A minibinder for the TsaE surface

This site on TsaE, a tRNA threonylcarbamoyladenosine biosynthesis protein from Alphaproteobacteria, posed a mixed chemical problem. A strand with backbone groups available for hydrogen bonding lay beside a helical region where hydrophobic leucines mingled with charged glutamates.

Target sequence: MMLENLAATEALAARLAALARPGDAILLSGELGAGKSAFARAFLRAAAGDPALEVPSPTFTLVQSYALPGGGQVHHLDLYRLGDASELAELGFEELAQDIMLIEWPERMDETPPGALRLQLSILDDDRREARLDGWEGRL

Starting binder, 63 residues: SLRDRPVEILVQGDGIAYLLRFENPVARVFRIEGEREIEIRLEEAPPNGRQILRPHYNRLTGR

Modelled complex:
């Protein structure tokens, strides 16, 4: 789908946050400047019900976890610094996967969660982006 | 292995951020205030933060 501007990226993120359920994962890919950070921030703010939520860029953090108002959690994983896929077990990935996950650098995984939504963001021009979605059939 | 390098886990609840820093075998917990890290005991975190931190803390330290 075409994303005309930043607001369209943020609207997509809010829509997907409303559809997400415990046990769901979104696998987020895209080149630098494609809107991944804006997507992640809007997703987490929408899921947490907090438009002012601080969403720091992970520099050293593999996991950022956010409490939801009704109970449960959303986990924002950035696997760029993952040494190898076996480290996911050391992080307790199986327990995190019972909640909602937003995963950056999913390429570092040996296997991705079954039924995950794959979201790839691409640059079209200065203002426009493209979102390619695969998964969550019948829910979108 | 996560045991070969520092691991940091950030946790947020009710507008308060916490950092769990693991340097095997020691885990330290901090409350984030702006750019400052204030070391606390896990039990000093409010219930929402503690509920999220404790599983990570236990898992990394082996209980």
């Amino acid at each position: 789908m075409m994303l005309e501007n930043l607001a369209a990226t943020e609207a997509l993120a809010a829509r997907l946050a409303a559809l997400a359920r415990p046990g769901d994962a979104i696998l987020l890919s895209g080149e630098l400047g494609a809107g991944k950070s804006a997507f992640a921030r809007a997703f987490l703010r929408a899921a947490a019900g907090d438009p002012a939520l601080e969403v720091p860029s992970p520099t050293f953090t593999l996991v950022q976890s956010y409490a939801l108002p009704g109970g449960g959690q959303v986990h924002h994983l950035d696997l760029y610094r993952l040494g190898d896929a076996s480290e996911l077990a050391e992080l307790g990935f199986e327990e995190l996967a019972q909640d909602i996950m937003l995963i950056e650098w999913p390429e570092r995984m040996d296997e991705t969660p079954p039924g995950a939504l794959r979201l790839q963001l691409s640059i079209l021009d200065d203002d426009r982006r493209e979102a390619r979605l695969d998964g969550w059939e019948g829910r979108l | 292995s996560l045991r070969d390098r520092p691991v940091e886990i950030l946790v947020q609840g009710d507008g308060i951020a916490y950092l769990l820093r693991f340097e095997n075998p020691v885990a330290r917990v901090f409350r984030i205030e702006g750019e400052r890290e204030i070391e606390i005991r896990l039990e000093e975190a409010p219930p929402n933060g503690r509920q999220i931190l404790r599983p990570h803390y236990n898992r990394l330290t082996g209980r």

The binder initially paired its first strand with the target's backbone between Leu62 and Ala67, while its N-terminal loop and its helix reached the target's helical region. The structures and all changes in affinity described here were computed, not measured. Each step made one replacement in the baseline, the best design up to that point.

Step 1. L2P replaced a binder loop leucine that lay against target Glu87, Glu90 and Leu91 and hydrogen-bonded to both glutamates through its backbone. Predicted affinity was essentially unchanged, and the baseline stood. Proline made no lasting contact, and binder Ser1 and Glu8 lost their hydrogen bonds to the target. New contacts may have compensated: binder Val7 met Leu91, while binder Ile52 and His56 bonded to target Gln73.

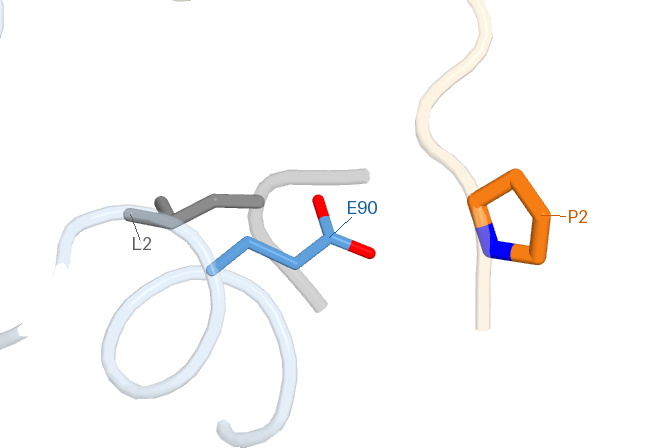
L2P near target Glu90, with the old binder laid onto the new pose (old side chain gray, new orange, target residues blue). These views use one predicted model apiece and draw its polar contacts as dashes; some don't hold up in repeat predictions, and the text doesn't count them.

Step 2. L60S altered a leucine of the binder's helix that had no persistent target contact. The replacement was expected to reduce affinity greatly and was discarded. The variant could not be placed reliably on the target. Direct contacts did not explain this, although leucine may have supported the binder's own fold.

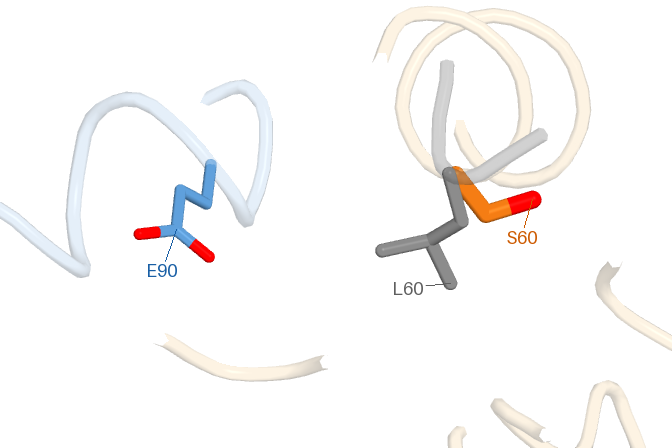
L60S, shown with target Glu90.

Step 3. I9L exchanged the binder strand's isoleucine, which rested on target Val63, for its isomer. A large reduction in affinity was expected, so isoleucine stayed. No dependable binding arrangement emerged. Isoleucine branches at the β-carbon, a shape that favors strands and perhaps fitted this site more closely.

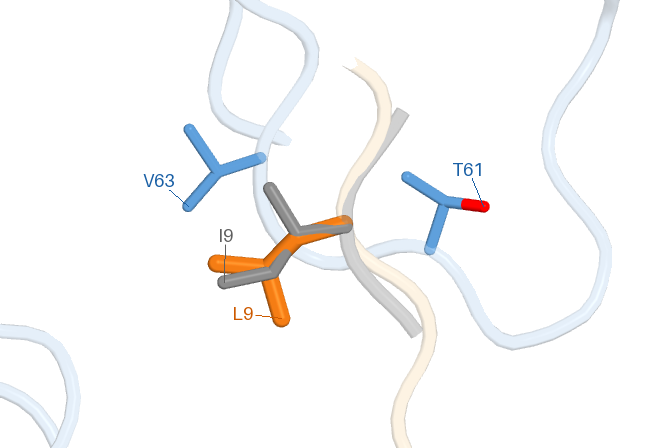
I9L beside target Thr61 and Val63.

Step 4. R59V removed a binder helix arginine that touched target Leu91 and Gly92, bonded to the Leu91 backbone and formed a salt bridge with Glu95. Valine was expected to reduce affinity sharply and was rejected. The complex became uncertain, plausibly because a short, neutral side chain could supply neither polar interaction.

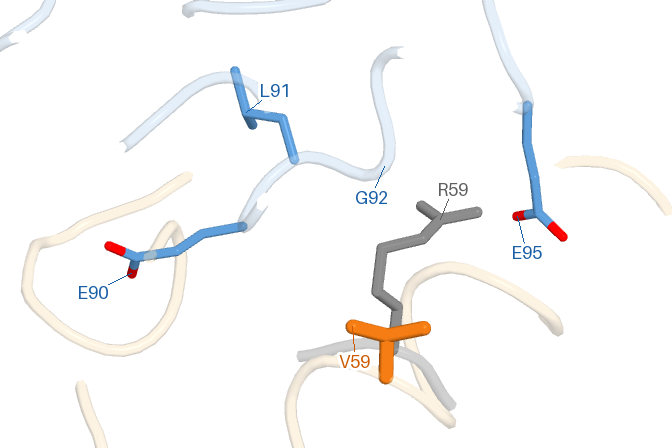
R59V laid onto the earlier design's pose, with target Glu90, Leu91, Gly92 and Glu95.

Step 5. A17S added a hydroxyl in the binder's second strand, where alanine had no regular target partner. This was expected to enhance affinity, and the variant became the baseline. Serine also lacked a regular partner, so the contacts left the gain unexplained.

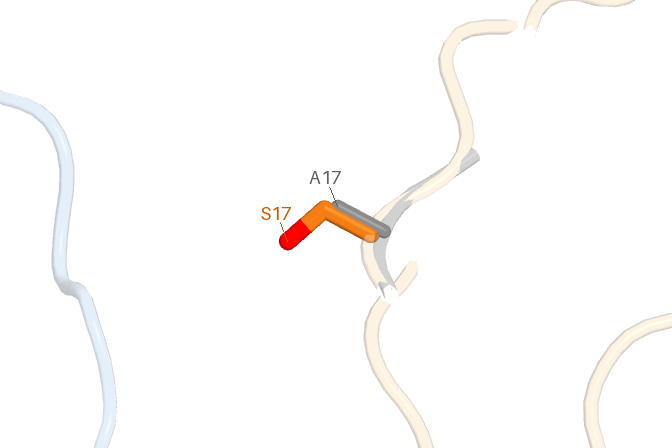
A17S, with no target residue close enough to be drawn.

Step 6. R5K changed a binder loop arginine that bonded to the backbone of target Arg81 and formed a salt bridge with Glu87. Expected affinity stayed about level, and arginine was retained. Lysine reproduced both interactions, suggesting that either positive side chain could serve.

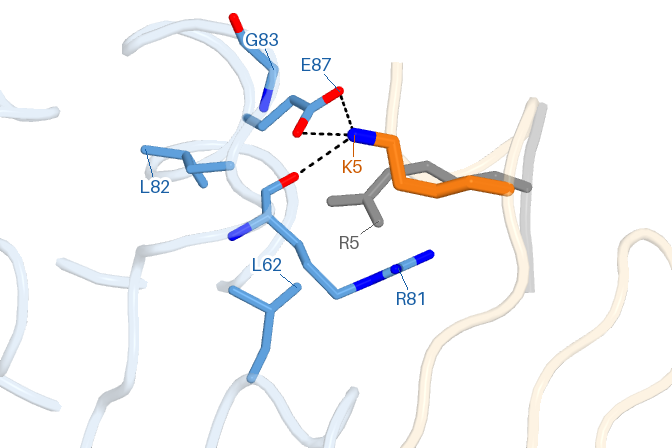
R5K among target Leu62, Arg81 and Glu87.

Step 7. L10H replaced a binder strand leucine that contacted target Pro56 and Gln64 and paired, backbone to backbone, with Val63 and Ser65. Little change in affinity was predicted, and the baseline remained. Histidine kept all these contacts, probably because strand pairing depended little on this side chain.

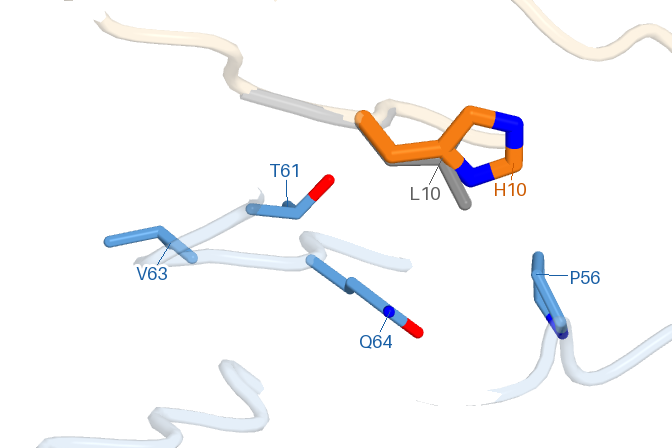
L10H with target Pro56, Thr61, Val63 and Gln64.

Step 8. R5M put methionine in place of the binder arginine that engaged target Arg81 and Glu87. It was expected to reduce affinity substantially and was not kept. Methionine lay against target Leu62 and Arg81 but made neither polar interaction, and binder Ser1 lost its bond to target Glu90. Nonpolar packing apparently could not replace a charged hydrogen-bond donor.

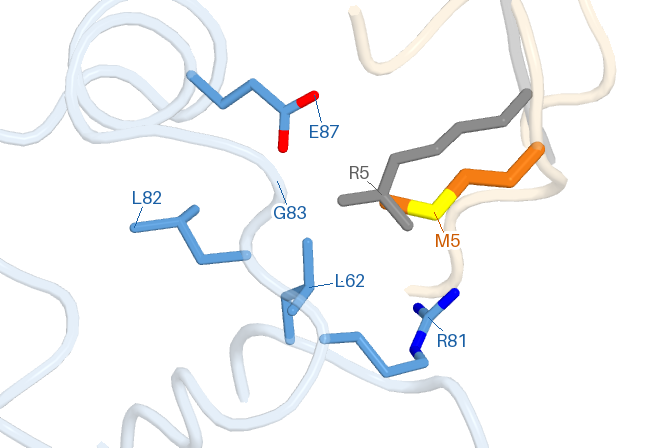
R5M near target Leu62, Arg81 and Glu87.

Step 9. R3E reversed the charge of a binder loop residue that only grazed target Glu90. A steep reduction in affinity was expected, and arginine remained. The new glutamate also grazed Glu90, while the bond from binder Ser1 to that residue disappeared. Repulsion from the acidic surface was a likely cause, since charges act beyond close contact.

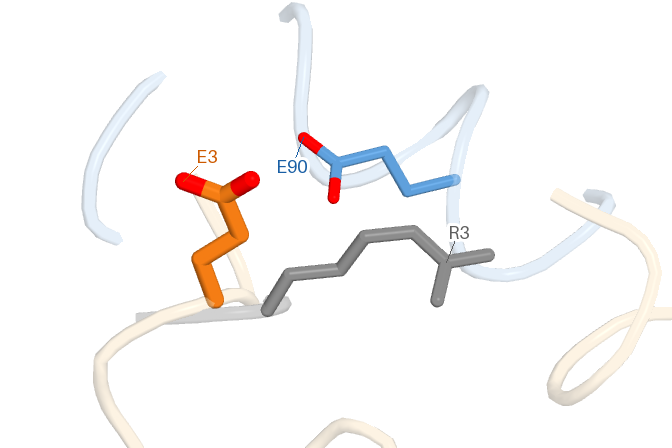
R3E beside target Glu90.

Step 10. R5E introduced glutamate where the binder's arginine met the target's Arg81 backbone and Glu87. The replacement was expected to reduce affinity greatly and was dropped. No reliable placement was found. Together with the lysine and methionine results, this pointed to a need for positive charge opposite Glu87.

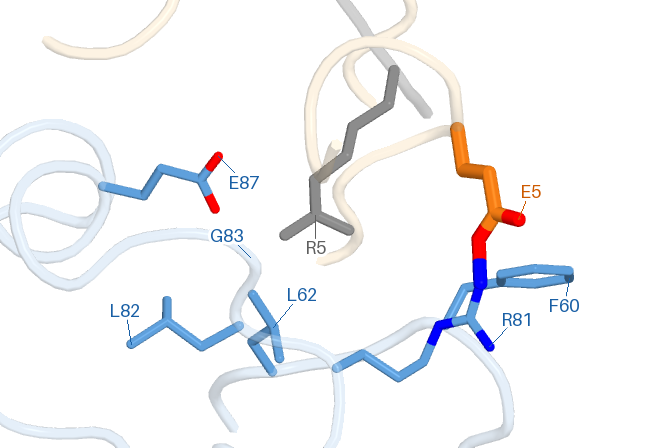
R5E with target Phe60, Leu62, Arg81 and Glu87.

Step 11. H56Y replaced a binder helix histidine that lightly brushed target Val63, Ser65 and Leu96. Tyrosine was expected to enhance affinity greatly, and it joined Ser17 in the baseline. It hydrogen-bonded to Ser65 and settled against target Leu91 and Leu96. Binder Leu2 gained contact with target Leu62, while binder Arg59 lost its packing against Leu91. The larger ring probably bridged a gap to the leucines while offering the serine a polar partner.

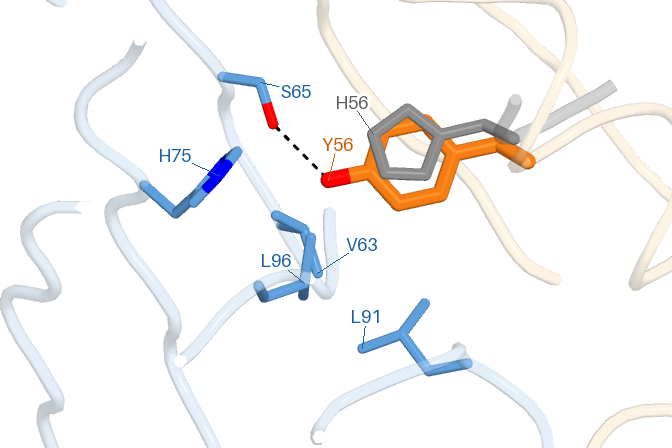
H56Y among target Val63, Ser65, His75, Leu91 and Leu96.

Step 12. S1Q lengthened the binder's first residue, which bonded to target Glu90 and, through its backbone, to Glu87. Affinity was expected to fall steeply, so serine stayed. Glutamine only skimmed the two glutamates, and binder Leu2 lost contact with target Leu62. A short side chain may have seated the loop better, although step 1 had shed the same hydrogen bonds without a predicted penalty when other contacts formed.

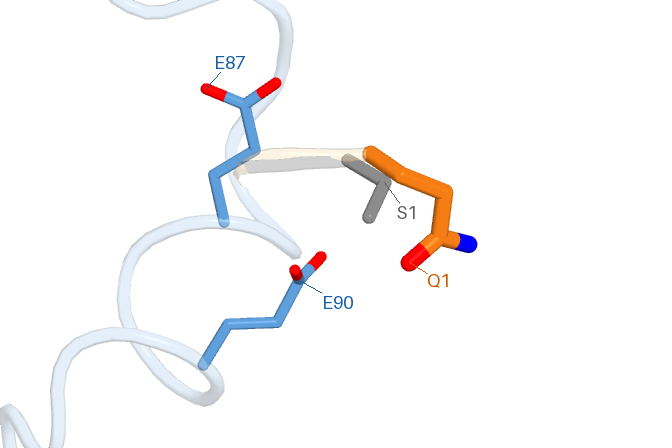
S1Q near target Glu87 and Glu90.

Step 13. G13A added a methyl group to a binder strand glycine in marginal contact with target Ala67. An enhancement of affinity was expected, and alanine was carried forward with Ser17 and Tyr56. The contact stayed marginal and offered no explanation, though alanine may have restrained the backbone.

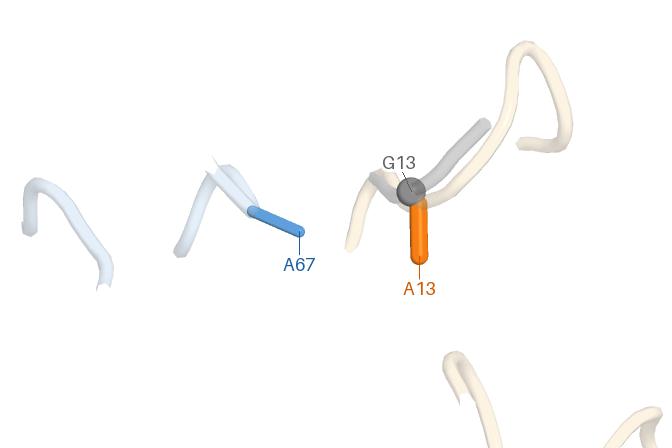
G13A beside target Ala67.

Step 14. E8D shortened a binder strand glutamate whose backbone paired with that of target Leu62. The replacement was expected to leave affinity much the same and was not adopted. Aspartate preserved the bond, which presumably did not depend on side-chain length.

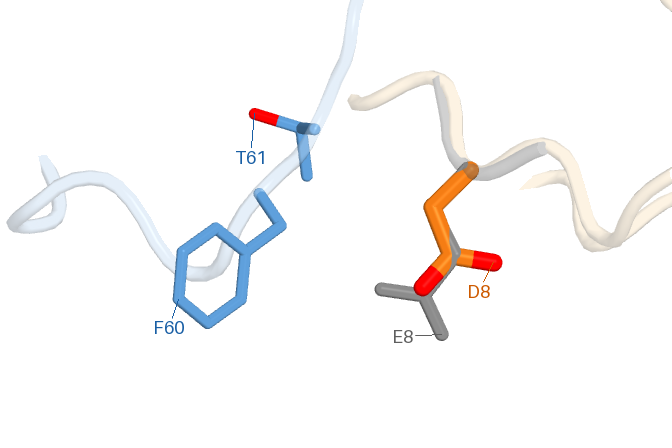
E8D with target Phe60 and Thr61.

Step 15. Q12Y replaced a binder strand glutamine that paired with the backbone of target Ser65 and Ala67, bonded to the Glu54 backbone and leaned on Tyr66. Predicted affinity hardly moved, and the baseline held. Tyrosine kept the pairing and the Tyr66 contact, but traded the Glu54 bond for one to target Asp50 and contact with Leu53, seemingly an even exchange.

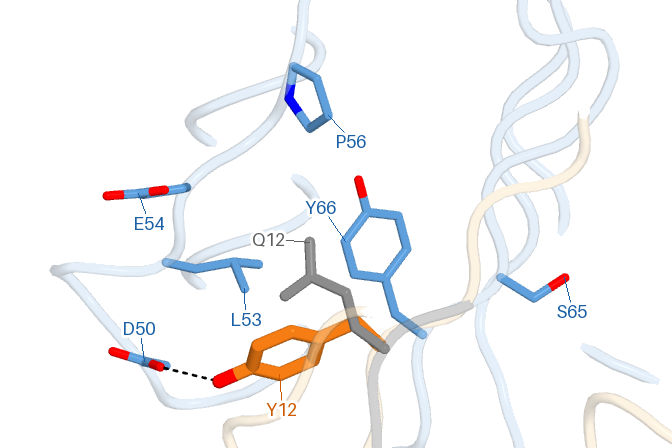
Q12Y among target Asp50, Leu53, Glu54 and Tyr66.

Step 16. Q12I substituted isoleucine for the same binder glutamine, the partner of target Glu54 and Tyr66. No appreciable change in affinity was expected, and glutamine stayed. Isoleucine maintained strand pairing and contact with Tyr66 without replacing the Glu54 bond, implying that this bond contributed little.

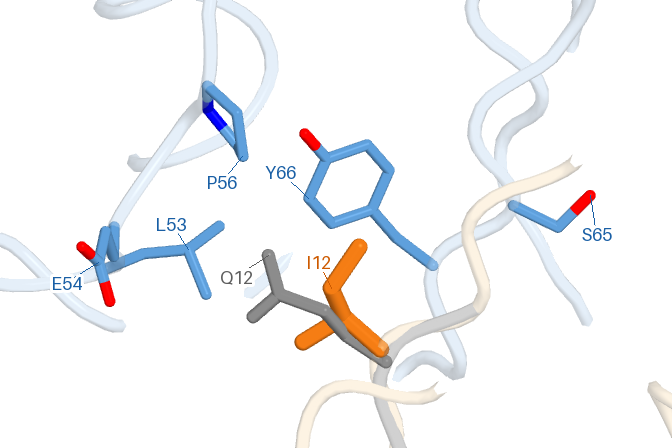
Q12I near target Leu53, Glu54, Ser65 and Tyr66.

Step 17. I9K placed lysine where the binder's isoleucine rested on target Val63. It was expected to reduce affinity severely and was rejected. The binding arrangement became uncertain. Burying a charge may have been costly, but leucine's similar outcome suggested that shape mattered as well.

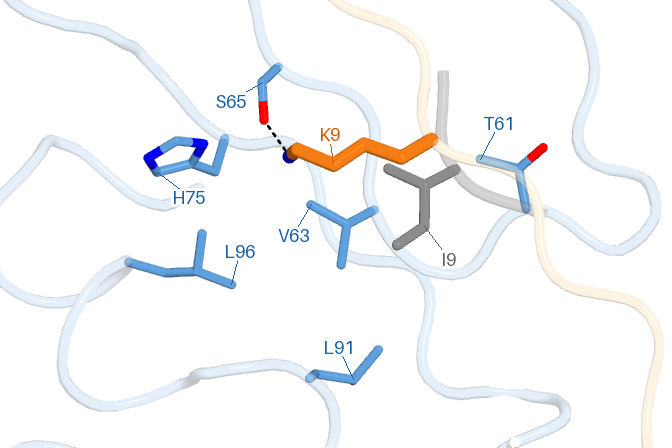
I9K with target Val63, Ser65, His75, Leu91 and Leu96.

The best design combined A17S, H56Y and G13A, which together were expected to enhance affinity greatly over the starting binder.

Final sequence: SLRDRPVEILVQADGISYLLRFENPVARVFRIEGEREIEIRLEEAPPNGRQILRPYYNRLTGR

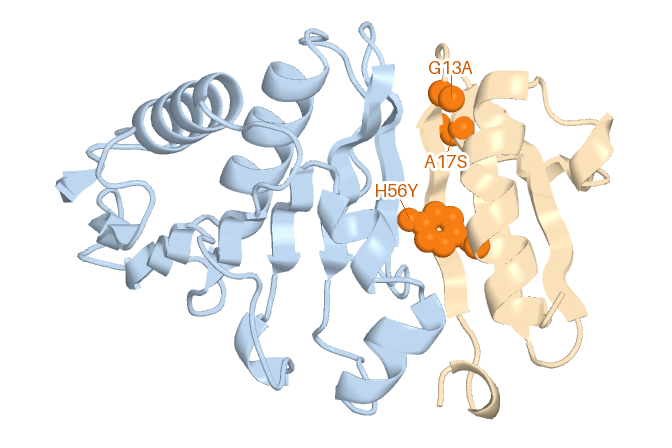
The whole final complex, with the target pale blue, the binder pale orange and side chains that differ from the start as orange spheres.

The predictions favored a binder that paired its backbone with the target through positions 8, 10 and 12, where the side chains tried were interchangeable, and that set a β-branched isoleucine at position 9 against target Val63. In the binder's helix, they favored tyrosine at 56 to reach target Ser65, Leu91 and Leu96, and arginine at 59 to meet Glu95. Facing target Glu87 and Glu90, the preferred loop had a small serine at 1, arginine at 3 and either arginine or lysine at 5. Binder Ala13, Ser17 and Leu60 were preferred despite little or no target contact. The changes to avoid, by these predictions, were negative charge at 3 or 5, loss of the positive side chain at 5 or 59, a longer residue such as glutamine at 1, leucine or lysine at 9, and serine at 60.